# Editing an antibody against a CoA-binding protein

The target is a CoA-binding protein from an Acidimicrobiia bacterium, possibly just one domain of it: MRDLLKDKQTSVAVVGATDSPGKYGGIIYRFLKKKGYVVWAVNPNTETVDGDPAQPHLEDLPSQPDIIDFVVPADVGKVVAEEVIELGWDNVWLQPGAESPDLIDVLRETGISTIHDDCIMVQVNQIPG

The starting design is an antibody Fv: VH: EVQLVESGGGLVQPGGSLRLSCAASGFTSEFYYESWVRQAPGKGLEWVSVIFSLGSTYYADSVKGRFTISRHNSKNTLYLQMNSLRAEDTAVYYCARFRLGQSVWGQGTTVTVSS VL: DIVMTQSPSFLSASVGDRVTITCRASQGINEKLAWYQQKPGKAPKLLIYAADNLQSGVPSRFSGSGSGTEFTLTISSLQPEDFATYYCQQLKIPKSLTFGQGTKLEIK

In silico complex, binder last:
């Protein structure tokens, strides 16, 4: 999964993207967009993020994202994880503060590749260029 | 260490109802999803229904609207409510649990739908 | 739904033979495939999970290979107790856990 970040055509769905000040969902969304990735906002509580349309659910996205980045509390994350399982999608990244043992287990029970205890922005900053 | 035992099968007329149970013995703190799979006499395995660890349910088209999967977590028991039964529902019904690509199966209970 | 197609549907072989059964998925399922053995009147027994992982307690003469759409179960030296029907199952989309049609293996 981490190697996907070496390709700027990689798509990242940011679950919990928001324009609310100080929220990591917005910080990560704008960071990845500035770095040149294909970035989609998923949040049922807002219509736009950084001037872009936000979708309420993963199924509303244009296509399967390469990475699904969870920037929501674990309880909300469990609901979204069930959608990932139902769609048969492959790669989930749990930001610090978004993970729990239960959520990790739910994702792994169906063989979804899962990263946790690692910030996607830190990993992107370690890539030359 | 987990063992699954099905019960509730029997002979029933078309249009009738049965409720199957699957009792699990043994303990796990791990999440899993659970399924009913059936096998008609002399035929292959056919997936019937699934319930995920967080409660979502899905059904094969052949049983949608007639069958309901459910569970009672405190009693460690899976159920299949079968309504409007048809002759083609005649089968051995297995319960199974899935985690990380692995599975555990019960020994099956026989449902016969006949006039 | 993902359609799983097994071949052959029927196989006759002698003790000691190497036996190969194939399973094809109608779309990519990565490695999310299981193989089962079923003897008459018994529940299915898991042999292989995640395409190539041998289940605990299963003899080492059984092996699995493949990924994507093409998968193989191999029995390296057939034994009399291996007379059974074999099924593959996809687990990529678990809201529809479809099986192959089965391969009946008879011992000559």
């Amino acid at each position: 999964m981490r190697d996907l970040l070496k390709d700027k055509q990689t798509s990242v769905a940011v679950v919990g993207a928001t324009d609310s000040p100080g929220k990591y969902g917005g910080i990560i969304y704008r960071f990845l967009k500035k770095k040149g990735y294909v970035v989609w906002a998923v949040n049922p509580n807002t219509e736009t993020v950084d001037g872009d349309p936000a979708q309420p659910h993963l199924e509303d996205l244009p296509s399967q994202p390469d990475i699904i980045d969870f920037v929501v509390p674990a309880d909300v994350g469990k609901v979204v994880a069930e959608e990932v399982i139902e769609l048969g999608w492959d790669n989930v990244w749990l930001q610090p503060g978004a993970e729990s043992p239960d959520l990790i287990d739910v994702l792994r029970e169906t063989g979804i590749s899962t990263i946790h205890d690692d910030c996607i922005m830190v990993q992107v900053n370690q890539i030359p260029g | 260490e987990v063992q699954l035992v099905e019960s509730g099968g029997g002979l029933v007329q078309p249009g009738g109802s049965l409720r199957l149970s699957c009792a699990a013995s043994g303990f796990t703190s791990e999440f899993y999803y659970e399924s009913w799979v059936r096998q008609a006499p002399g035929k292959g395995l056919e997936w019937v229904s699934v319930i995920f660890s967080l409660g979502s349910t899905y059904y094969a088209d052949s049983v949608k609207g007639r069958f309901t999967i459910s569970r009672h977590n405190s009693k460690n028991t899976l159920y299949l409510q079968m309504n409007s039964l048809r002759a083609e529902d005649t089968a051995v019904y297995y319960c199974a649990r899935f985690r990380l690509g692995q599975s555990v199966w019960g020994q099956g209970t026989t449902v016969t739908v006949s006039s | 739904d993902i359609v799983m197609t097994q071949s052959p549907s029927f196989l006759s072989a002698s003790v000691g033979d190497r036996v190969t059964i194939t399973c094809r998925a109608s779309q990519g399922i990565n490695e999310k495939l299981a193989w089962y053995q079923q003897k008459p009147g018994k529940a299915p027994k898991l042999l292989i999970y995640a395409a190539d992982n041998l289940q605990s307690g299963v003899p080492s003469r059984f092996s699995g290979s493949g990924s994507g759409t093409e998968f193989t179960l191999t029995i390296s030296s057939l034994q009399p107790e291996d007379f059974a029907t074999y099924y593959c199952q996809q687990l990529k989309i678990p809201k529809s856990l479809t099986f192959g049609q089965g391969t009946k293996l008879e011992i000559k």

The site spans two helical stretches of the target, Lys78 to Leu87 and Asp102 to Thr110, and the loop residues just beyond each. It mixes acidic side chains (Glu82, Glu86, Asp90, Asp102, Glu109) with hydrophobic ones (Val79, Ile85, Leu103, Val106).

All structures and binding effects here are computational predictions, with no experimental measurements behind them. Residues are numbered sequentially along each chain. Each trial is compared with the working design, the best one so far.

## Trial 1: heavy-chain position 53

Heavy-chain p.Ser53Asp is predicted to diminish binding, and is dropped. The serine, in CDR-H2, only grazes target Val106, and with aspartate the complex cannot be placed reliably. An added negative charge may be unwelcome on this acidic surface.

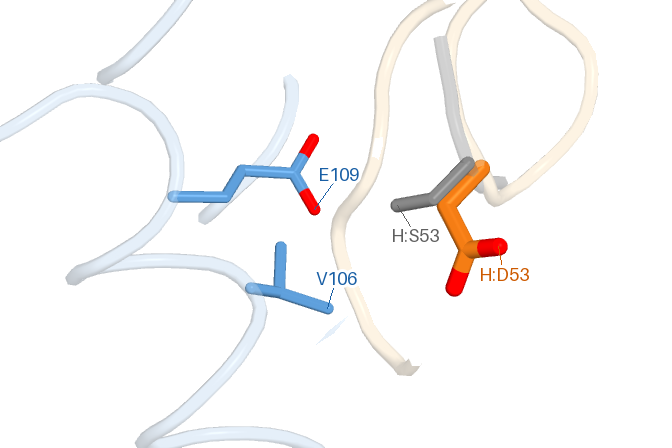
Heavy-chain p.Ser53Asp overlaid on the earlier pose near target Val106 and Glu109, with the old side chain gray, the new one orange and target residues blue. Only one of the repeated predictions is pictured each time, with dashes for its possible hydrogen bonds; the discussion ignores those that don't recur across predictions.

## Trial 2: heavy-chain position 56

With heavy-chain p.Ser56Pro, predicted affinity decreases, so serine stays. Its hydrogen bond to target Glu86 is one that proline cannot make, and the variant has no dependable pose. Proline also restricts the backbone, so a distorted CDR-H2 could matter as much as the missing bond.

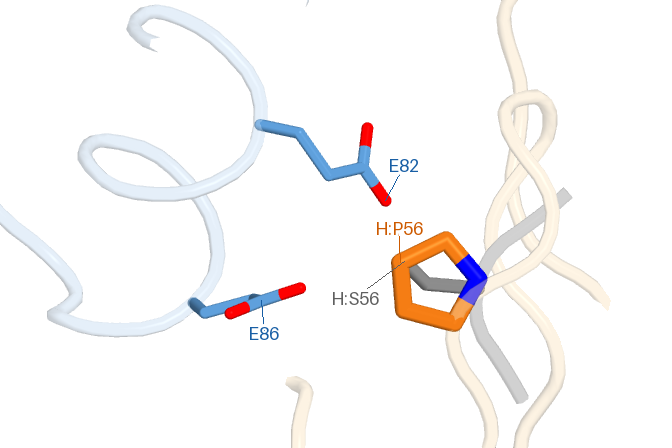
Heavy-chain p.Ser56Pro with target Glu82 and Glu86.

## Trial 3: heavy-chain position 33

Heavy-chain p.Tyr33Lys is predicted to be deleterious and is set aside. The tyrosine makes only slight contact with target Thr110, yet lysine leaves the binding geometry uncertain. Perhaps the ring supports the neighboring loops in a way that a flexible, charged side chain cannot.

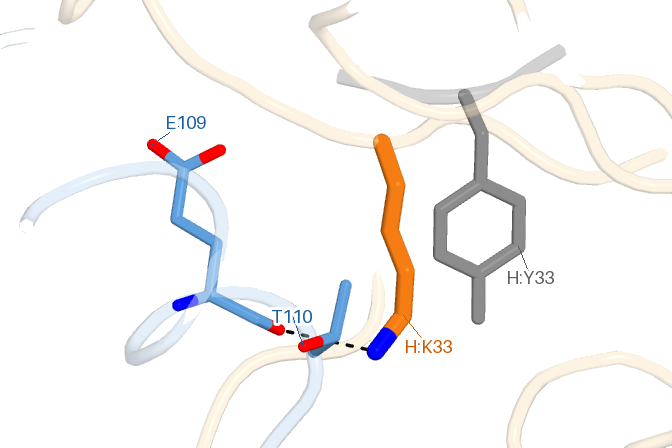
Heavy-chain p.Tyr33Lys with target Glu109 and Thr110.

## Trial 4: heavy-chain positions 30 and 53

Heavy-chain p.Glu30Asp/p.Ser53Gly is predicted to boost binding, and both edits enter the working design. Position 30 has no lasting target contact with either acid. At 53, a glancing contact with target Val106 gives way to a backbone hydrogen bond to Glu82. Heavy-chain Phe31 and Leu54 also gain packing against target Lys78 and Val79, respectively.

Glycine may let the loop settle closer, but the edits arrive together and neither can take the credit alone.

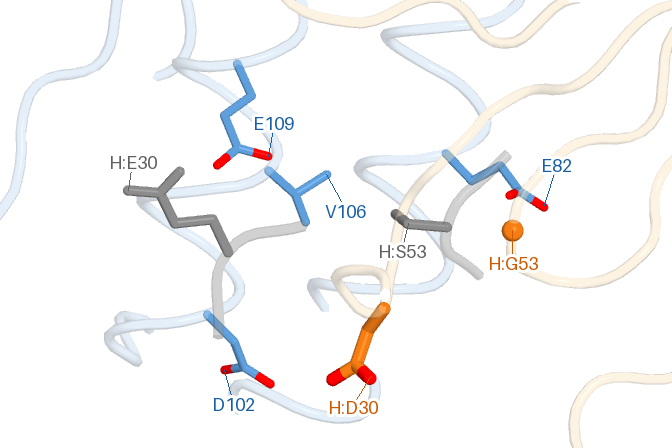
Heavy-chain p.Glu30Asp/p.Ser53Gly with target Glu82, Asp102, Val106 and Glu109.

## Trial 5: light-chain position 32

Light-chain p.Lys32Arg increases predicted affinity and is kept. In the working design, this CDR-L1 lysine only brushes target Asp90, Thr110 and Gly111, whereas arginine hydrogen-bonds to the Thr110 backbone. Its broad guanidinium group probably reaches backbone oxygens more readily.

Elsewhere, heavy-chain Phe31 and Leu100 gain packing on target Glu82 and Val106, respectively, while the backbone bonds from heavy-chain Gly53 and Leu54 to Glu82 are lost.

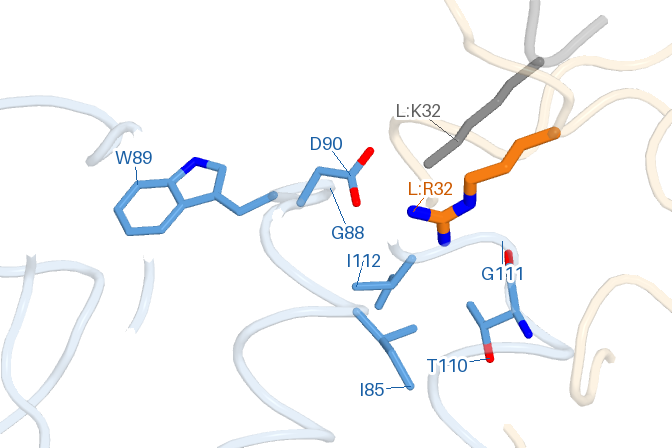
Light-chain p.Lys32Arg with target residues including Asp90, Thr110 and Gly111.

## Trial 6: heavy-chain position 54

Predicted affinity is much lower with heavy-chain p.Leu54Tyr, so leucine remains. Both residues pack against target Glu82, but the variant loses the hydrogen bond from heavy-chain Ser56 to target Glu86. The larger, stiffer ring may fit the helix poorly, though these contacts hardly explain so large a drop.

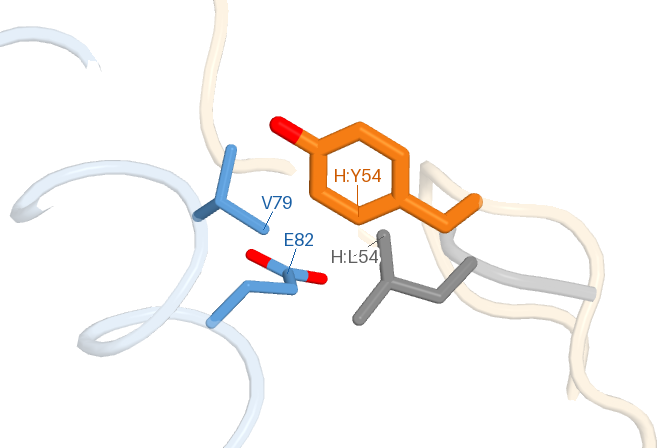
Heavy-chain p.Leu54Tyr with target Val79 and Glu82.

## Trial 7: heavy-chain position 100

Heavy-chain p.Leu100Pro is expected to hurt binding and is not kept. In CDR-H3, leucine rests against target Val106 and Glu109; proline rests against Glu109 and Thr110, and the pose shifts. Heavy-chain Tyr58 loses its hydrogen bond to target Glu86, and light-chain Arg32 switches from the backbone of target Thr110 to that of Ile85. A change in loop shape seems to spread across both chains.

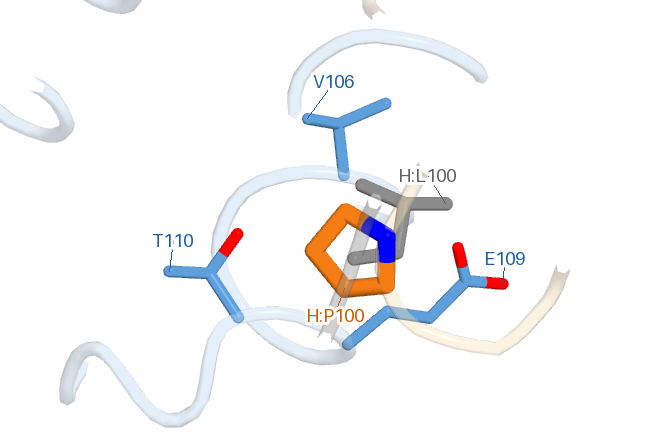
Heavy-chain p.Leu100Pro with target Val106, Glu109 and Thr110.

## Trial 8: heavy-chain position 101

Heavy-chain p.Gly101Ser is predicted to be beneficial and joins the working design. Neither residue contacts the target consistently at this stage, so the effect may be indirect, perhaps through a less flexible CDR-H3. Heavy-chain Gly53 regains its backbone bond to target Glu82, and heavy-chain Tyr33 and Phe52 gain packing on target Ile85 and Glu82, respectively, though some other packing is lost.

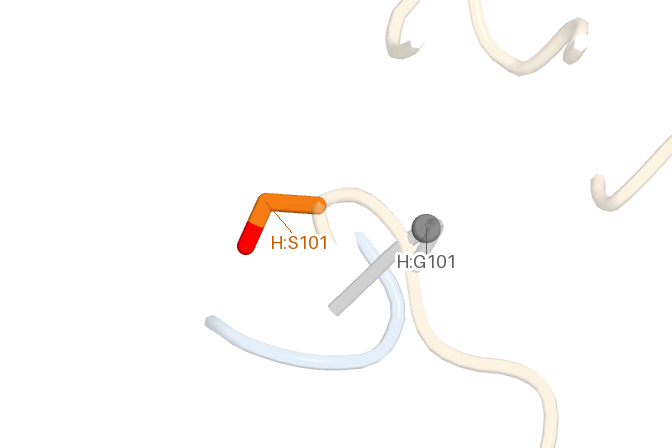
Heavy-chain p.Gly101Ser, with the old binder overlaid on the new pose and no target residue close enough to draw.

## Trial 9: heavy-chain position 99

Predicted affinity increases with heavy-chain p.Arg99Gly, which is carried forward. Arginine packs against target Glu109, with no salt bridge seen despite their opposite charges, and glycine keeps only a trace of that contact. Heavy-chain Tyr32 now packs on Glu109, and heavy-chain Phe31 adds target Glu82 and Asp102. Removing the long side chain may make room for CDR-H1, apparently outweighing the loss of the bond between heavy-chain Ser56 and target Glu86.

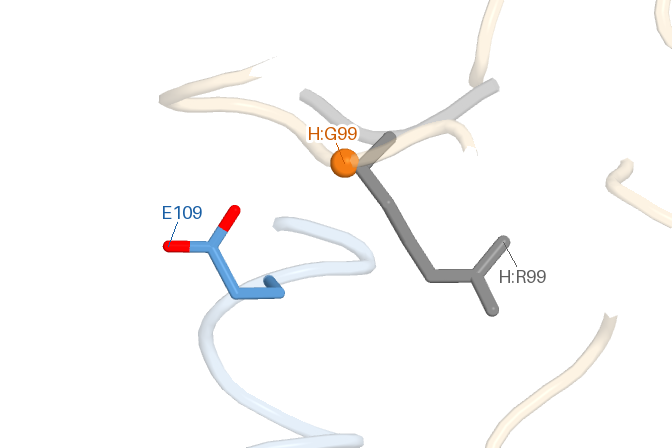
Heavy-chain p.Arg99Gly with target Glu109.

## Trial 10: heavy-chain position 102

Heavy-chain p.Gln102Pro is predicted to be roughly neutral, so the working design is unchanged. Glutamine scarcely reaches target Glu109, and proline makes no persistent contact. Changes elsewhere may cancel out: heavy-chain Asp30 gains a salt bridge to target Lys78 but approaches the like-charged Asp102, and heavy-chain Ser56 recovers its hydrogen bond while Tyr32 and Leu54 lose packing.

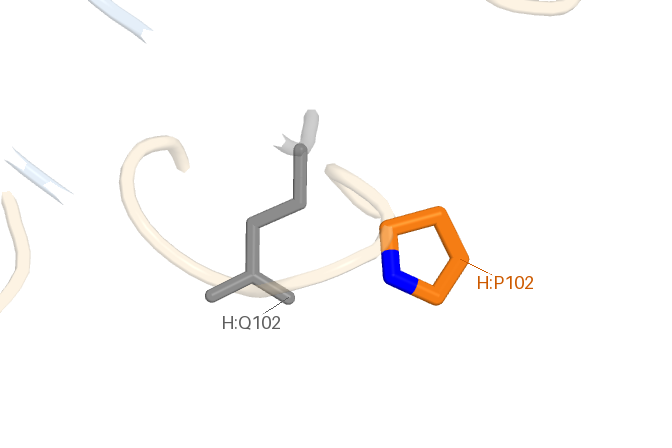
Heavy-chain p.Gln102Pro, with the old binder overlaid on the new pose and no target residue near enough to show.

## Trial 11: heavy-chain position 54

Heavy-chain p.Leu54Ser is predicted to diminish binding sharply and is discarded. Leucine by now packs against target Lys78, Val79 and Glu82, and its backbone hydrogen-bonds to Glu82. Serine keeps that bond but none of the packing, and heavy-chain Phe31 loses target Asp102 and Leu103. Taken with the tyrosine trial, this suggests a spot suited to a medium-sized aliphatic side chain.

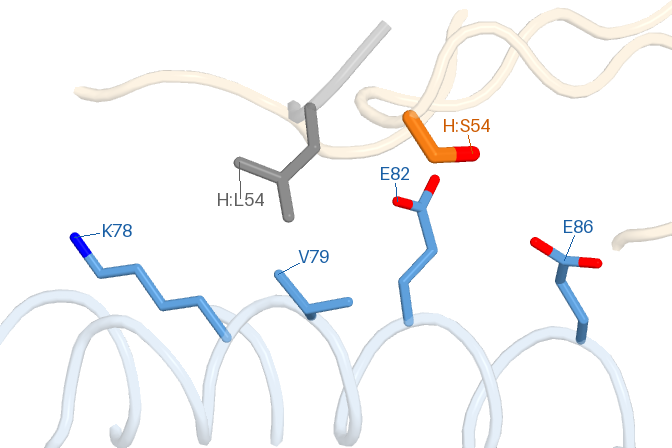
Heavy-chain p.Leu54Ser with target Lys78, Val79, Glu82 and Glu86.

## Trial 12: heavy-chain position 29

With heavy-chain p.Ser29Ala, predicted affinity is lower, and serine is retained. It only skims target Asp102, and alanine has no stable contact. The larger change is next door: heavy-chain Phe31 loses target Lys78, Glu82 and Asp102, while heavy-chain Tyr32 moves onto Glu82 and Ile85. The hydroxyl may help hold CDR-H1 in position.

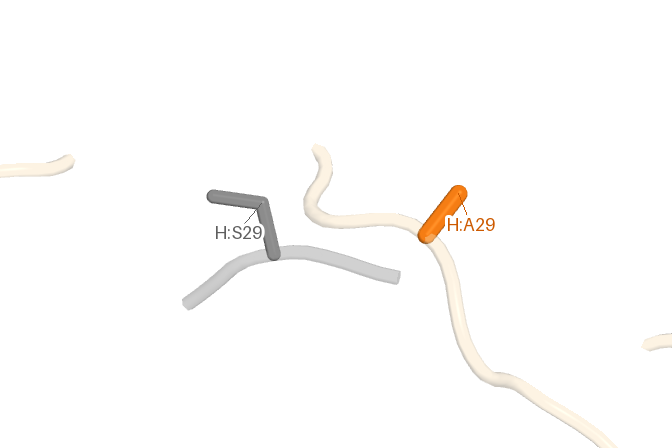
Heavy-chain p.Ser29Ala, with the old binder overlaid on the new pose and no target residue within drawing range.

## Trial 13: heavy-chain position 100

Heavy-chain p.Leu100His decreases predicted affinity and is left out. Leucine now packs against target Glu109 and Gly111, and its backbone hydrogen-bonds to both the backbone and the side chain of Glu109. Histidine keeps only the backbone-to-backbone bond and the Gly111 packing, and heavy-chain Phe31 and Tyr32 also lose contacts. Like proline, it seems unable to reproduce leucine's fit against this helix end.

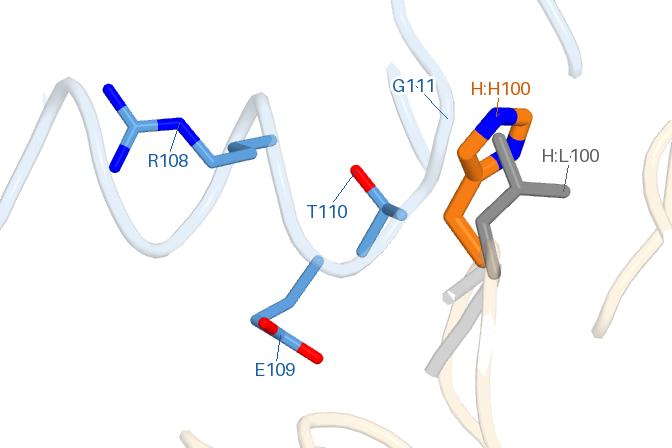
Heavy-chain p.Leu100His with target Arg108, Glu109, Thr110 and Gly111.

## Trial 14: heavy-chain position 31

Heavy-chain p.Phe31Arg is expected to hurt binding badly, so it is dropped. Phenylalanine spans both target helices, packing against Lys78, Glu82, Asp102, Leu103 and Val106. Arginine forms a salt bridge with Glu82 and a backbone bond to Glu109, and packs against Ile85, Val106 and Thr110.

However, heavy-chain Tyr32 and Tyr33 lose Val106, and heavy-chain Asp30 comes close to the like-charged target Glu109. The salt bridge appears a poor trade for a well-seated ring.

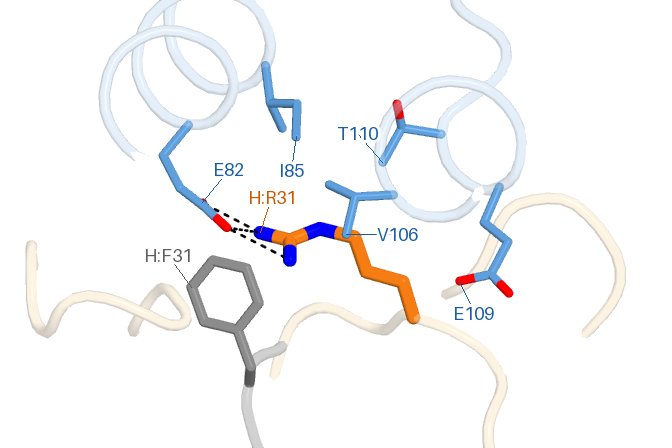
Heavy-chain p.Phe31Arg, with the old binder overlaid on the new pose, near target Glu82, Ile85, Val106, Glu109 and Thr110.

## Trial 15: light-chain position 94

Predicted affinity falls steeply with light-chain p.Pro94Glu, and proline stays. This CDR-L3 residue packs against target Ile85 and Thr110; with glutamate, no reliable pose emerges. The edit puts a charge on a largely nonpolar patch near target Glu86 and frees a constrained backbone, either of which could be responsible.

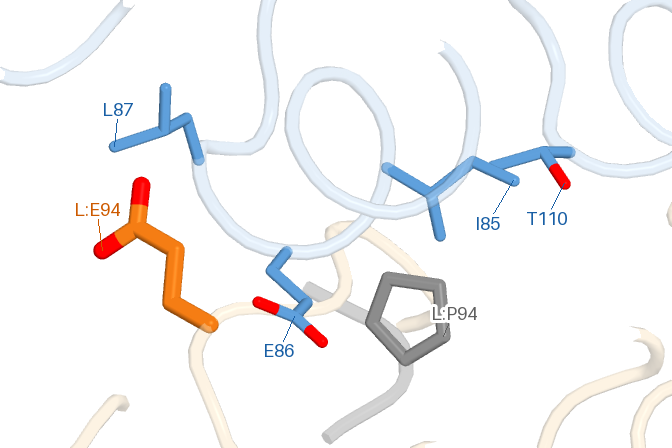
Light-chain p.Pro94Glu overlaid on the earlier pose near target Ile85, Glu86, Leu87 and Thr110.

## Trial 16: heavy-chain position 31

Heavy-chain p.Phe31Tyr is predicted to be strongly deleterious and is not adopted. Tyrosine adds just a hydroxyl, yet it holds none of phenylalanine's contacts across the two target helices. Together with the arginine result, this suggests that the snug space there tolerates neither extra length nor a polar tip.

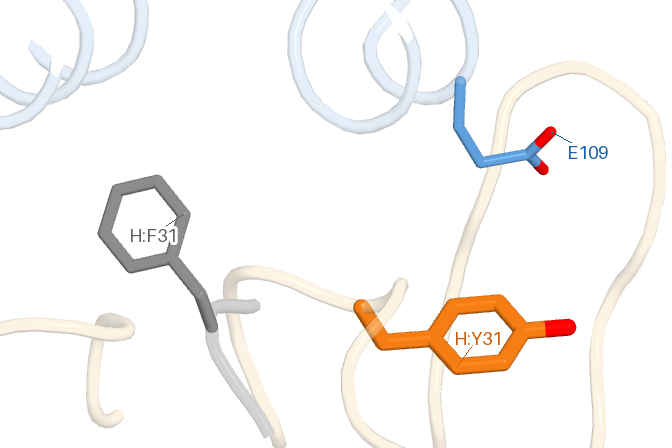
Heavy-chain p.Phe31Tyr, with the old binder overlaid on the new pose, near target Glu109.

## The final design

The best design overall comes from trial 9: VH: EVQLVESGGGLVQPGGSLRLSCAASGFTSDFYYESWVRQAPGKGLEWVSVIFGLGSTYYADSVKGRFTISRHNSKNTLYLQMNSLRAEDTAVYYCARFGLSQSVWGQGTTVTVSS VL: DIVMTQSPSFLSASVGDRVTITCRASQGINERLAWYQQKPGKAPKLLIYAADNLQSGVPSRFSGSGSGTEFTLTISSLQPEDFATYYCQQLKIPKSLTFGQGTKLEIK

It carries heavy-chain p.Glu30Asp/p.Ser53Gly/p.Arg99Gly/p.Gly101Ser and light-chain p.Lys32Arg. Its predicted affinity is far higher than that of the starting design, and its interface is modelled with confidence.

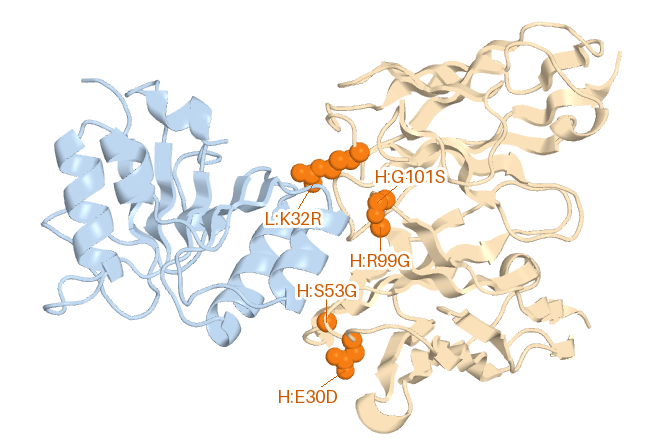
The whole final complex, with the target pale blue, the binder pale orange and side chains that differ from the start as orange spheres.

## What this target wants

The predictions favor closely fitted nonpolar side chains: heavy-chain Phe31 across the two helices, heavy-chain Leu54 against target Lys78, Val79 and Glu82, heavy-chain Leu100 against target Glu109 and Gly111, and light-chain Pro94 against target Ile85 and Thr110.

Hydrogen bonds surround this packing. In the final model, the backbones of heavy-chain Gly53 and Leu54 bind target Glu82, while heavy-chain Tyr58, Ser101 and Tyr33 bond to target Glu86, Glu109 and Thr110, respectively. Positive charge suits the target's loops, where light-chain Arg32 and Lys92 pair with Asp90 and bond to the backbone. Glycine is favored over arginine at heavy-chain 99, and serines at heavy-chain 29 and 56 are worth keeping despite little direct contact.

The predictions argue against acids at heavy-chain 53 and light-chain 94, proline at heavy-chain 56 and 100, and basic residues at heavy-chain 31 and 33. Even on this acidic surface, they favor preserving close nonpolar packing over trading it for polar or charged groups.